Fitting a nanobody loop to an archaeal Sm protein

An exposed protein surface that mixes charged and greasy groups poses an awkward problem. A binder must cover the nonpolar patches while finding partners for the polar groups it takes away from water. The strands and neighbouring loops at this site on an archaeal Sm domain-containing protein presented just such a mixture.

Target sequence: MSGNQATNKKPLSALNSNLNKPAYVMLKNGFSYKGVLTKADSQMNLILQEVVEYNSEKPSASLGTVLIRGNNILYIKVGDFLE

Starting nanobody sequence: QVQLVESGGGSVQAGGSLRLSCAASGNTSSLKIMGWFRQAPGKEREGVAALETDNGKTYYADSVKGRFTVSLDNAKNTVYLQMNSLKPEDTALYYCAANPFPSSRLALYPGFYGYWGQGTQVTVSA

This is the structural model for those sequences.
């Protein structure tokens, strides 16, 4: 019996090159988050500051500083964004 | 729902001044930050200035500091951009934007804002 478990990793250097810049994080549950990326680790756990939660592209909540666990992330964009 | 309408654009020679207005209507009490953005042909939209509506805190792009001033008239739900010492590089379509949640770090990032106007053209000739 064996399990095929893949760690969902992204290159840490790309995230660390964009610290203190805007980040857009889409979660597997369909909510998204825009804030300032201040920390990322090798398991894609993120700390964002000044976070606003979005539902269907509309802002829905202000969350302040948020830890986002990597296993909840569908994808992340870092740097400037126009949406 | 919120509607934003810009006005005050036009043509002016370098060194001149213009004042842009952005009138907000609808659920305006929910707006906590309002900002001005601009887009020149072939360029990405960029932040110019922003103002938090509750505390009056302002933010400016380095390229406009000392020349542009953002202000708010709460009684008219209108934000203004006073543009002095205009340069040809200021030529752009200027947009008003607003958000129900402020952010000091994201105040000048267009992707942060959820409500947008249609824009007003500013043209500065040499």
């Amino acid at each position: 019996m064996s399990g095929n478990q893949a760690t969902n990793k992204k290159p840490l250097s790309a995230l660390n090159s964009n610290l203190n810049k805007p980040a857009y994080v889409m979660l597997k549950n369909g909510f998204s988050y825009k804030g300032v990326l201040t920390k990322a680790d090798s398991q894609m756990n993120l700390i964002l500051q000044e976070v606003v939660e979005y539902n269907s592209e509309k802002p829905s909540a202000s969350l302040g500083t948020v830890l986002i666990r990597g296993n909840n992330i569908l994808y992340i964009k870092v740097g400037d964004f126009l949406e | 729902q919120v509607q934003l309408v810009e006005s005050g654009g036009g043509s002016v020679q370098a060194g001149g001044s213009l004042r842009l207005s952005c009138a907000a209507s609808g659920n305006t009490s929910s707006l906590k930050i309002m900002g001005w953005f601009r887009q020149a042909p072939g360029k990405e939209r960029e932040g110019v200035a922003a103002l938090e509506t509750d505390n009056g805190k302002t933010y400016y792009a380095d390229s406009v500091k000392g020349r542009f001033t953002v202000s708010l008239d709460n009684a008219k739900n209108t934000v203004y951009l006073q543009m002095n010492s205009l340069k040809p590089e200021d030529t752009a379509l200027y947009y008003c934007a607003a958000n129900p949640f402020p952010s000091s770090r994201l105040a000048l990032y267009p992707g942060f804002y959820g409500y947008w106007g249609q824009g007003t053209q500013v043209t500065v000739s040499a």

Numbering runs sequentially along each chain, without an antibody scheme. All structures and outcomes here are unverified predictions from a structural model.

The starting nanobody made its contacts through CDR3, its third hypervariable loop. Its P100 and F101 lay against the target's strand around P59, residues 103 to 105 gathered at the target's E50, and L106 and Y109 touched the target's P22. Every mutation below fell in CDR3, and each candidate was built from and compared with the current lead, initially this starting design.

The first candidate was S103E, replacing a serine that hydrogen-bonded to and rested against the target's E50. As a result of the mutation, predicted affinity was lost, and it was dropped. The model could not place the binder with confidence. A likely reason was that a hydrogen-bond donor had become a negative charge beside another negative charge.

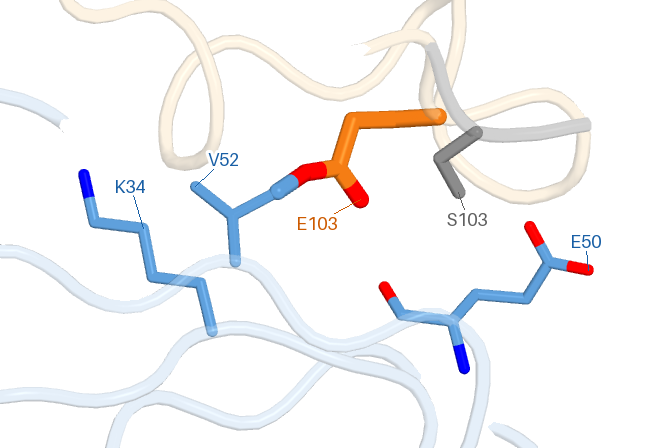
S103E near the target's K34, E50 and V52, with the old side chain gray, the new one orange and target residues blue. The close-ups each come from a single predicted structure, whose polar contacts are dashed; the discussion ignores those that don't recur across predictions.

Next came S104P/G111S/G114D. S104 had hydrogen-bonded to the target's E50, G111 had made a backbone hydrogen bond to the target's K34, and G114 had no steady contact. This variant was predicted to be a stronger binder and became the current lead. D114 formed a salt bridge with K34, and hydrogen-bonded to and packed against the target's Y54. S111 kept the backbone bond and touched the target's D80 and F81, while P104 only grazed E50.

The binder's F112 also shifted its backbone bond from Y54 to K34 and left the target's V52, and F101 left the target's S60. In the framework, R45 met the target's L82 and E44 came near the like-charged D80. The new salt bridge was an attractive explanation, but this candidate could not apportion credit among its mutations.

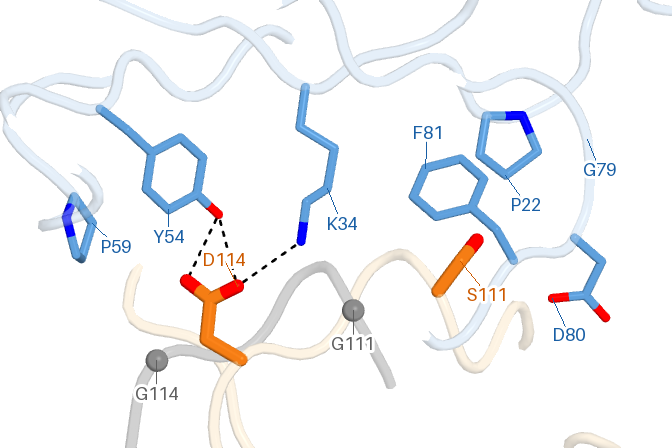
G111S and G114D among target residues including K34, Y54, D80 and F81.

S103A removed the hydroxyl that bonded to the target's E50. For this mutation, predicted binding was lower, and the lead stood. Alanine still touched E50 but could not hydrogen-bond through its side chain. Together with the glutamate result, this suggested that the position needed a donor for the target's carboxylate.

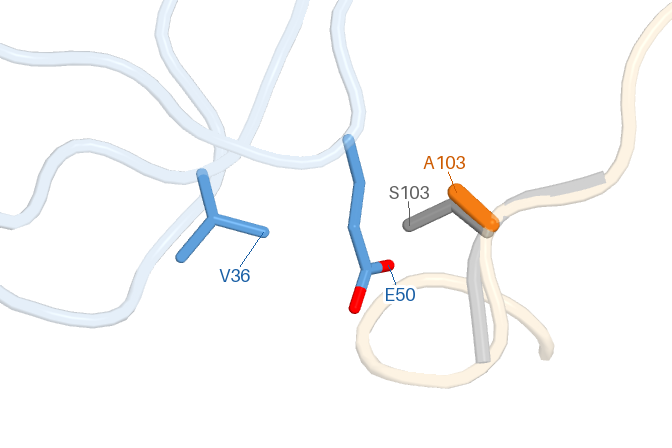
S103A beside the target's V36 and E50.

P104G/Y109F/D114E changed the proline grazing the target's E50, the tyrosine on its P22, and the aspartate engaging its K34 and Y54. Judged against the current lead, the variant's predicted hold was far looser, and it was discarded. No reliable binding arrangement emerged. Added flexibility, a missing hydroxyl or a longer acidic side chain could each have contributed.

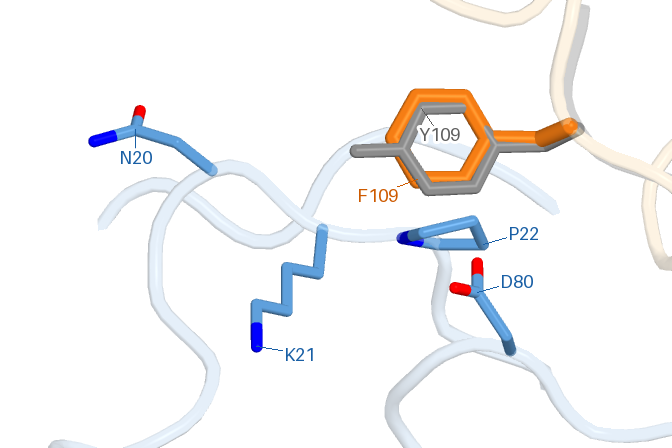
Y109F with the target's N20, K21, P22 and D80.

Y109I replaced the aromatic ring lying on the target's P22 with a branched aliphatic group. The model's estimate was that it weakened binding, so tyrosine stayed. Isoleucine still touched P22, so the contacts alone did not explain the loss. Aromatic faces often stack well on proline, which may have favored tyrosine.

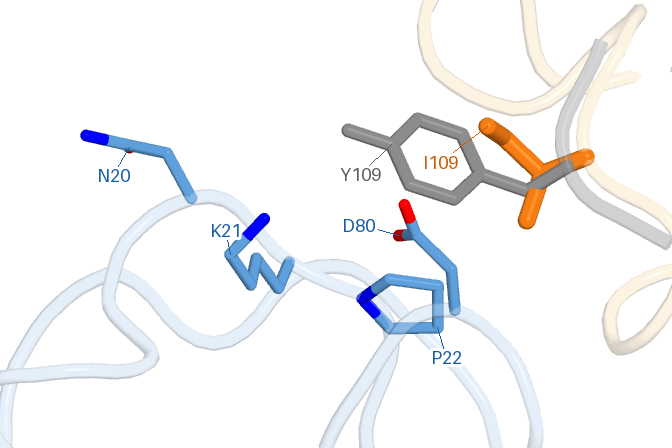
Y109I near the target's N20, K21, P22 and D80.

F112Y added a hydroxyl to a residue whose backbone bonded to the target's K34. Its predicted affinity was diminished relative to the current lead, which kept phenylalanine. The backbone bond survived and the hydroxyl found no target partner, leaving no clear cause for the decline.

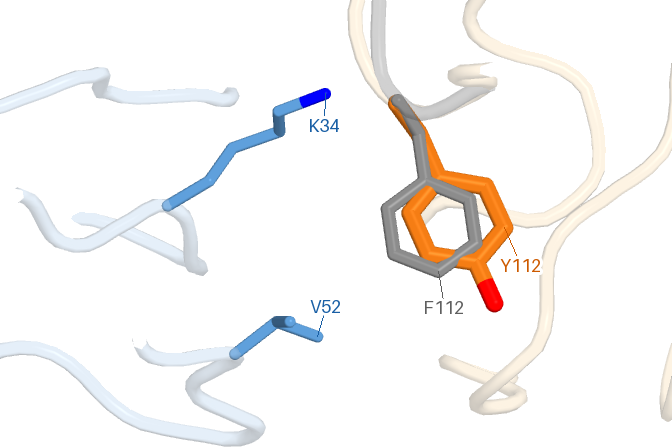
F112Y beside the target's K34 and V52.

S111D altered the serine that bonded through its backbone to the target's K34 and touched D80 and F81. With this mutation, much predicted affinity was lost, and it was set aside. The binder's position became uncertain. Plausibly, the new carboxylate was repelled by the target's D80, echoing the acid placed beside E50.

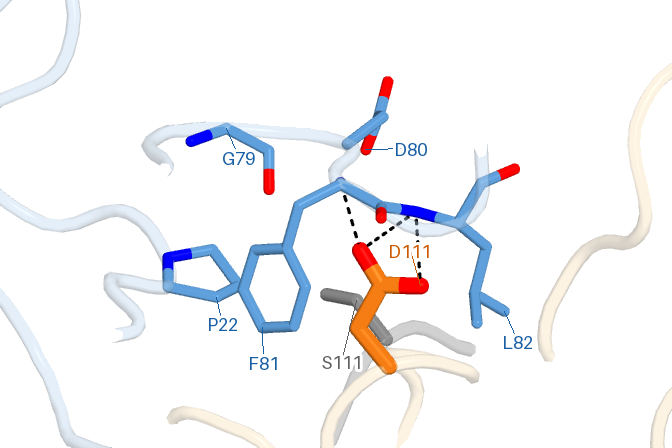
S111D with the target's P22, G79, D80, F81 and L82.

L106W enlarged the leucine nestled against the target's P22, G35 and V36. This variant was predicted to be a far weaker binder than the current lead and went no further. The model found no convincing fit. Glycine's lack of a side chain can leave a shallow hollow on a strand, and one that suited leucine may have been too small for an indole ring.

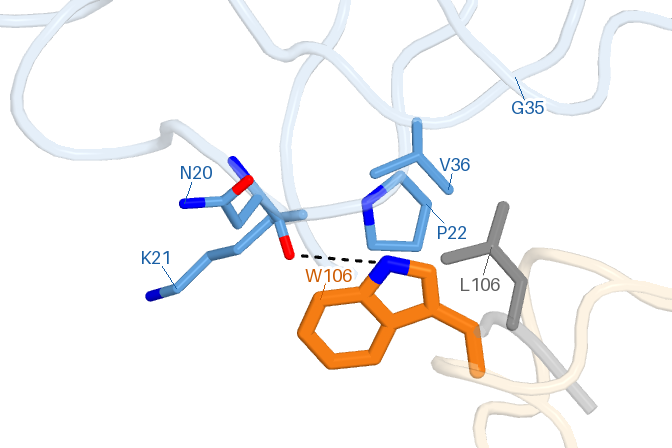
L106W with target residues including P22, G35 and V36.

N99H/P110A/D114G changed an asparagine brushing the target's V52, a proline on its L82, and the aspartate paired with its K34 and Y54. For this combination, predicted binding was lower, and the lead was retained. H99 hydrogen-bonded to Y54, A110 and S111 bonded to the target's D80, and the binder's E44 moved away from that acid. G114, however, made no steady contact. Losing the aspartate's interactions may have outweighed the gains, though the effects could not be separated.

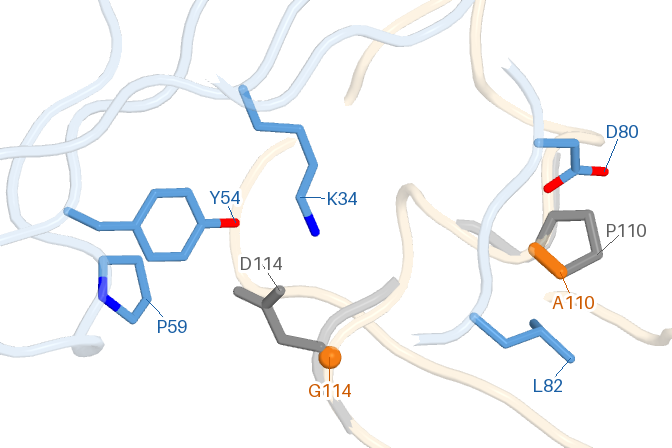
P110A and D114G with the target's K34, Y54, P59, D80 and L82.

D114N kept the shape of the aspartate that engaged the target's K34 and Y54 but removed its charge. Against the current lead, its modelled hold was looser, so aspartate remained. Asparagine preserved the hydrogen bond and packing with Y54, but the salt bridge disappeared, as did the backbone bond from the binder's F112 to K34. Although the binder's E44 also left the vicinity of the target's D80, that did not compensate. The comparison suggested that the charge at 114 mattered.

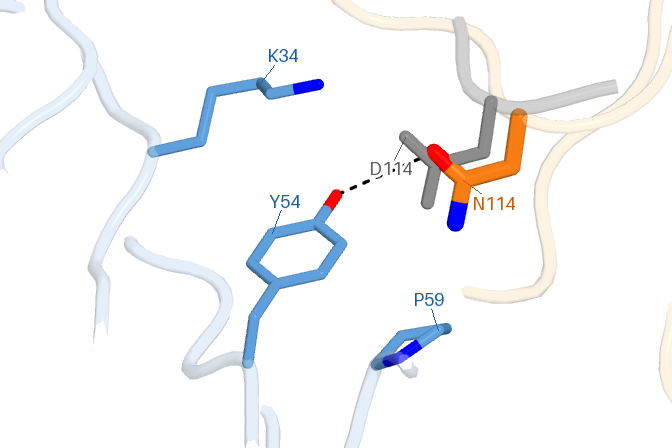
D114N beside the target's K34, Y54 and P59.

D114V put a nonpolar side chain in place of the same aspartate, the partner of the target's K34 and Y54. The expectation from the model was weaker binding, and valine was not adopted. It packed against Y54 and the target's P59 but made neither salt bridge nor hydrogen bond, and the binder's F112 again lost its bond to K34. Greasy contact was apparently a poor substitute for pairing with the lysine.

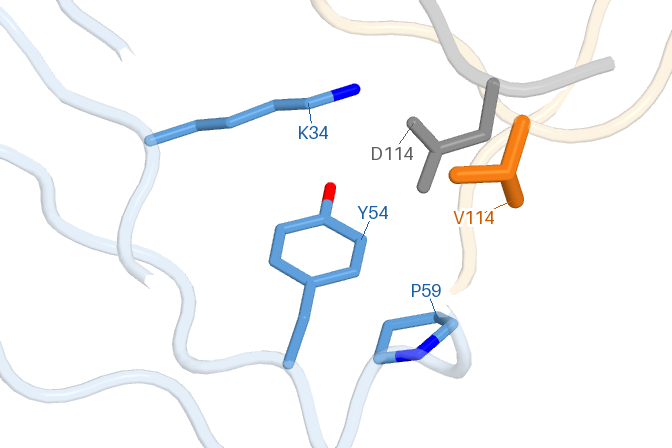
D114V beside the target's K34, Y54 and P59.

P104N/P110H/F112Y replaced the prolines touching the target's E50 and L82, along with the phenylalanine whose backbone bonded to its K34. Predicted affinity was greatly diminished, and the lead was unchanged. No dependable complex was obtained. F112Y had already been unfavorable alone, and removing the prolines may also have loosened the loop.

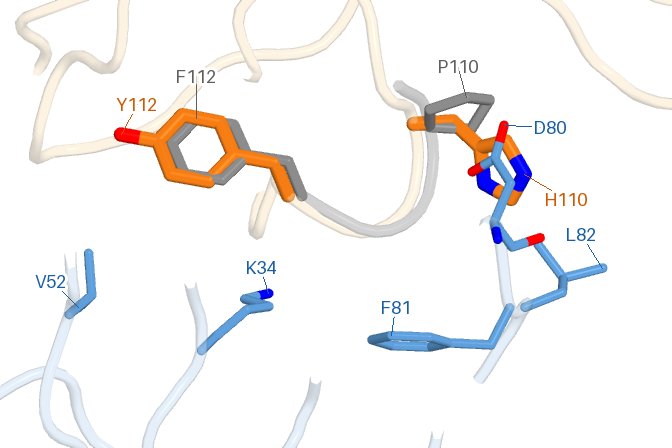
P110H and F112Y with the target's K34, V52, D80, F81 and L82.

N99H was then tried alone, at the asparagine that only brushed the target's V52. As a result, a large gain in affinity was predicted, and this became the current lead. Histidine packed against V52 and hydrogen-bonded to the target's Y54. The binder's F101 regained the target's S60, while P110 largely slipped off L82. An imidazole offers both a flat face and polar nitrogens, which probably suited a valine and tyrosine lying together. Its benefit had evidently been masked earlier by P110A, D114G or both.

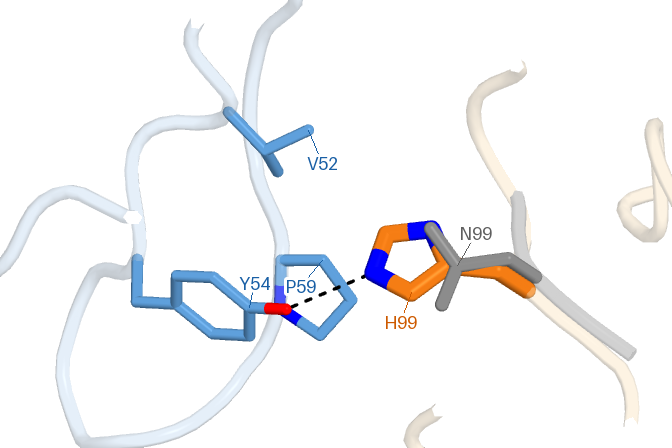
N99H with the target's V52, Y54 and P59.

P100A/R105Y/F112G changed the proline on the target's P59, the phenylalanine bonded to its K34, and a heavily engaged arginine. R105 had formed a salt bridge and backbone bond with the target's E50, hydrogen-bonded to Q49 and lain against V36. The variant was predicted to be a much weaker binder and was rejected. With no trustworthy placement to inspect, loss of the arginine was a reasonable but unproven suspect.

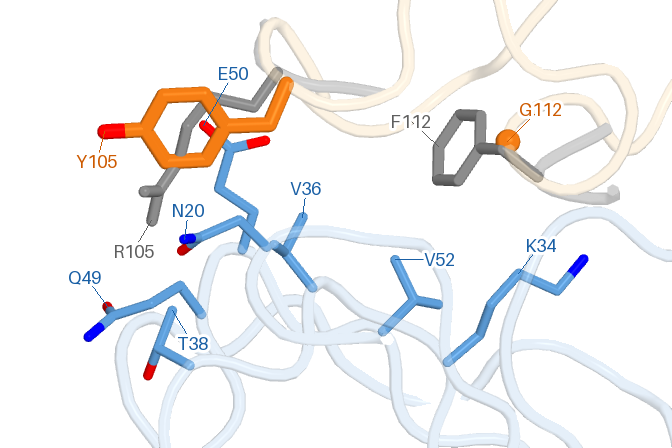
R105Y and F112G with target residues including K34, V36, Q49 and E50.

P104A/P110H/S111D altered the prolines grazing the target's E50 and L82, plus S111. That serine now hydrogen-bonded to the target's G79 backbone, as well as bonding to K34 and touching F81. For this set, predicted binding was far lower, and the lead stayed. The model again failed to settle on an arrangement. S111D had been very damaging alone, so little could be concluded about the prolines.

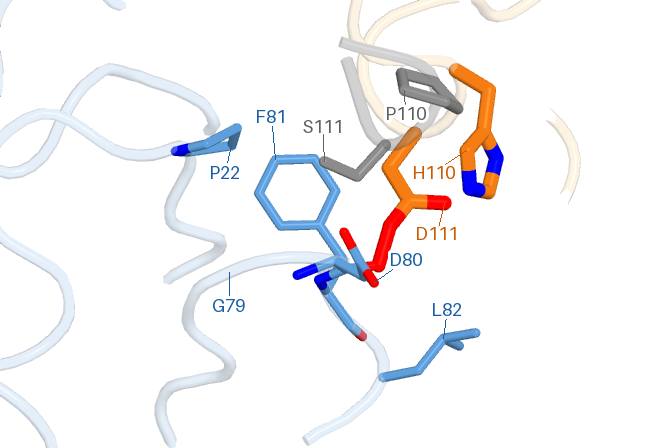
S111D and P110H with the target's P22, G79, D80, F81 and L82.

S111W put a large ring in place of that serine, next to the target's K34, G79 and F81. Compared with the current lead, its predicted hold was looser, and serine was kept. Tryptophan retained the backbone bond to K34 and packed against it and the target's P22 and L82, but lost the G79 bond and F81 contact. The binder's F112 reached the target's V52, and E44 moved away from the target's D80. Even so, a small neutral hydroxyl seemed to suit this spot better than extra bulk.

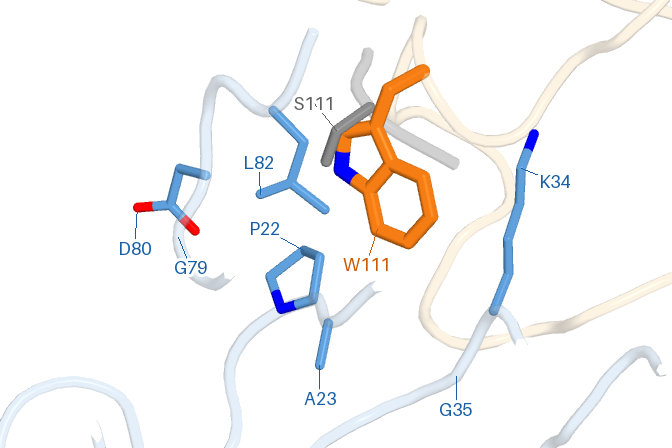
S111W among target residues including P22, K34, G79 and L82.

P102V replaced a proline with no steady target contact. The model's estimate was that it strengthened binding, and it became the current lead. Valine made no steady contact either, but the binder's F112 now packed against the target's V52. The benefit was presumably indirect, perhaps because releasing proline's backbone constraint let the loop settle differently.

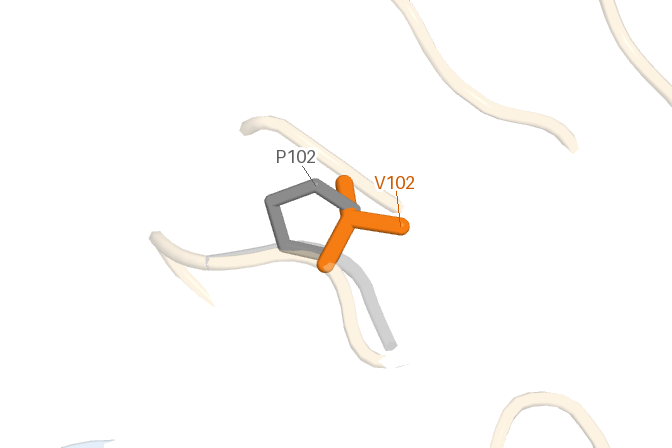
P102V, with no target residue close enough to be drawn.

F101I/S103V/Y109P changed the phenylalanine spanning the target's V52 and P59 through S62, the serine bonded to its E50, and the tyrosine on its P22. Predicted affinity was sharply diminished, and none was kept. The binder could not be positioned reliably. Aromatic packing and the serine hydroxyl had been removed together, so no single cause could be assigned.

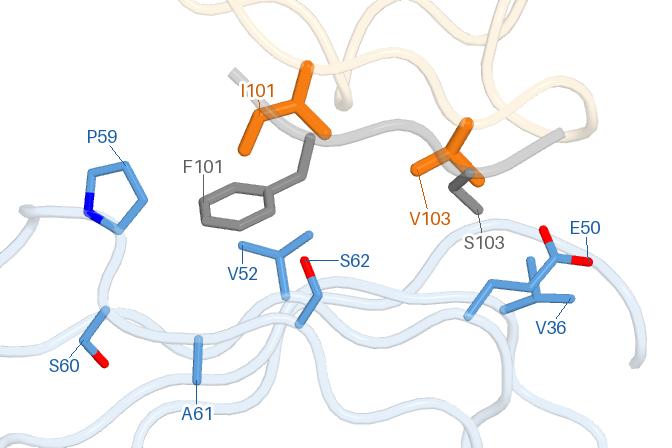
F101I and S103V with target residues including E50, V52 and P59 through S62.

The best design overall carried N99H/P102V/S104P/G111S/G114D. It had a confidently modelled interface and was predicted to bind far better than the starting nanobody.

Final sequence: QVQLVESGGGSVQAGGSLRLSCAASGNTSSLKIMGWFRQAPGKEREGVAALETDNGKTYYADSVKGRFTVSLDNAKNTVYLQMNSLKPEDTALYYCAAHPFVSPRLALYPSFYDYWGQGTQVTVSA

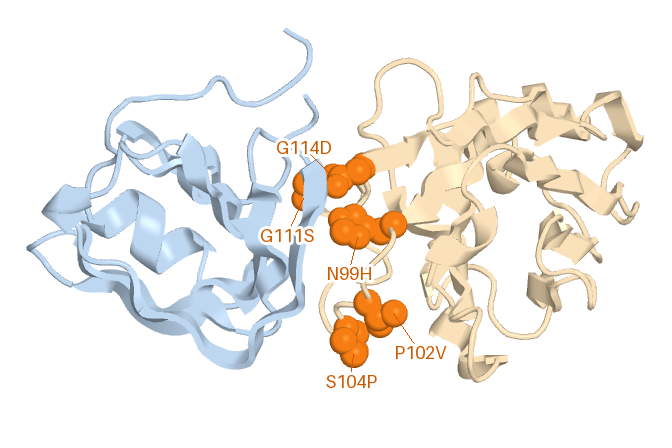
The whole final complex, with the target pale blue, the binder pale orange and side chains that differ from the start as orange spheres.

The predictions favored a binder that answered the target's polar groups closely. The target's K34 and Y54 were best served by aspartate at binder position 114, with histidine at 99 bridging Y54 and V52. The target's E50 favored a serine hydroxyl at 103 and paired with arginine at 105, although that arginine was never changed alone. At 111, a small neutral serine fitted beside the target's G79 and F81.

For packing, the predictions favored leucine at 106 and tyrosine at 109 around the target's P22, and phenylalanine at 112 by V52. The binder's P100 and F101 covered the strand around the target's P59, though neither was tested separately. Valine was preferred to proline at 102, away from direct contact. The changes to avoid were acids at 103 or 111, facing the target's E50 and D80, tryptophan at 106 or 111, and loss of the negative charge at 114.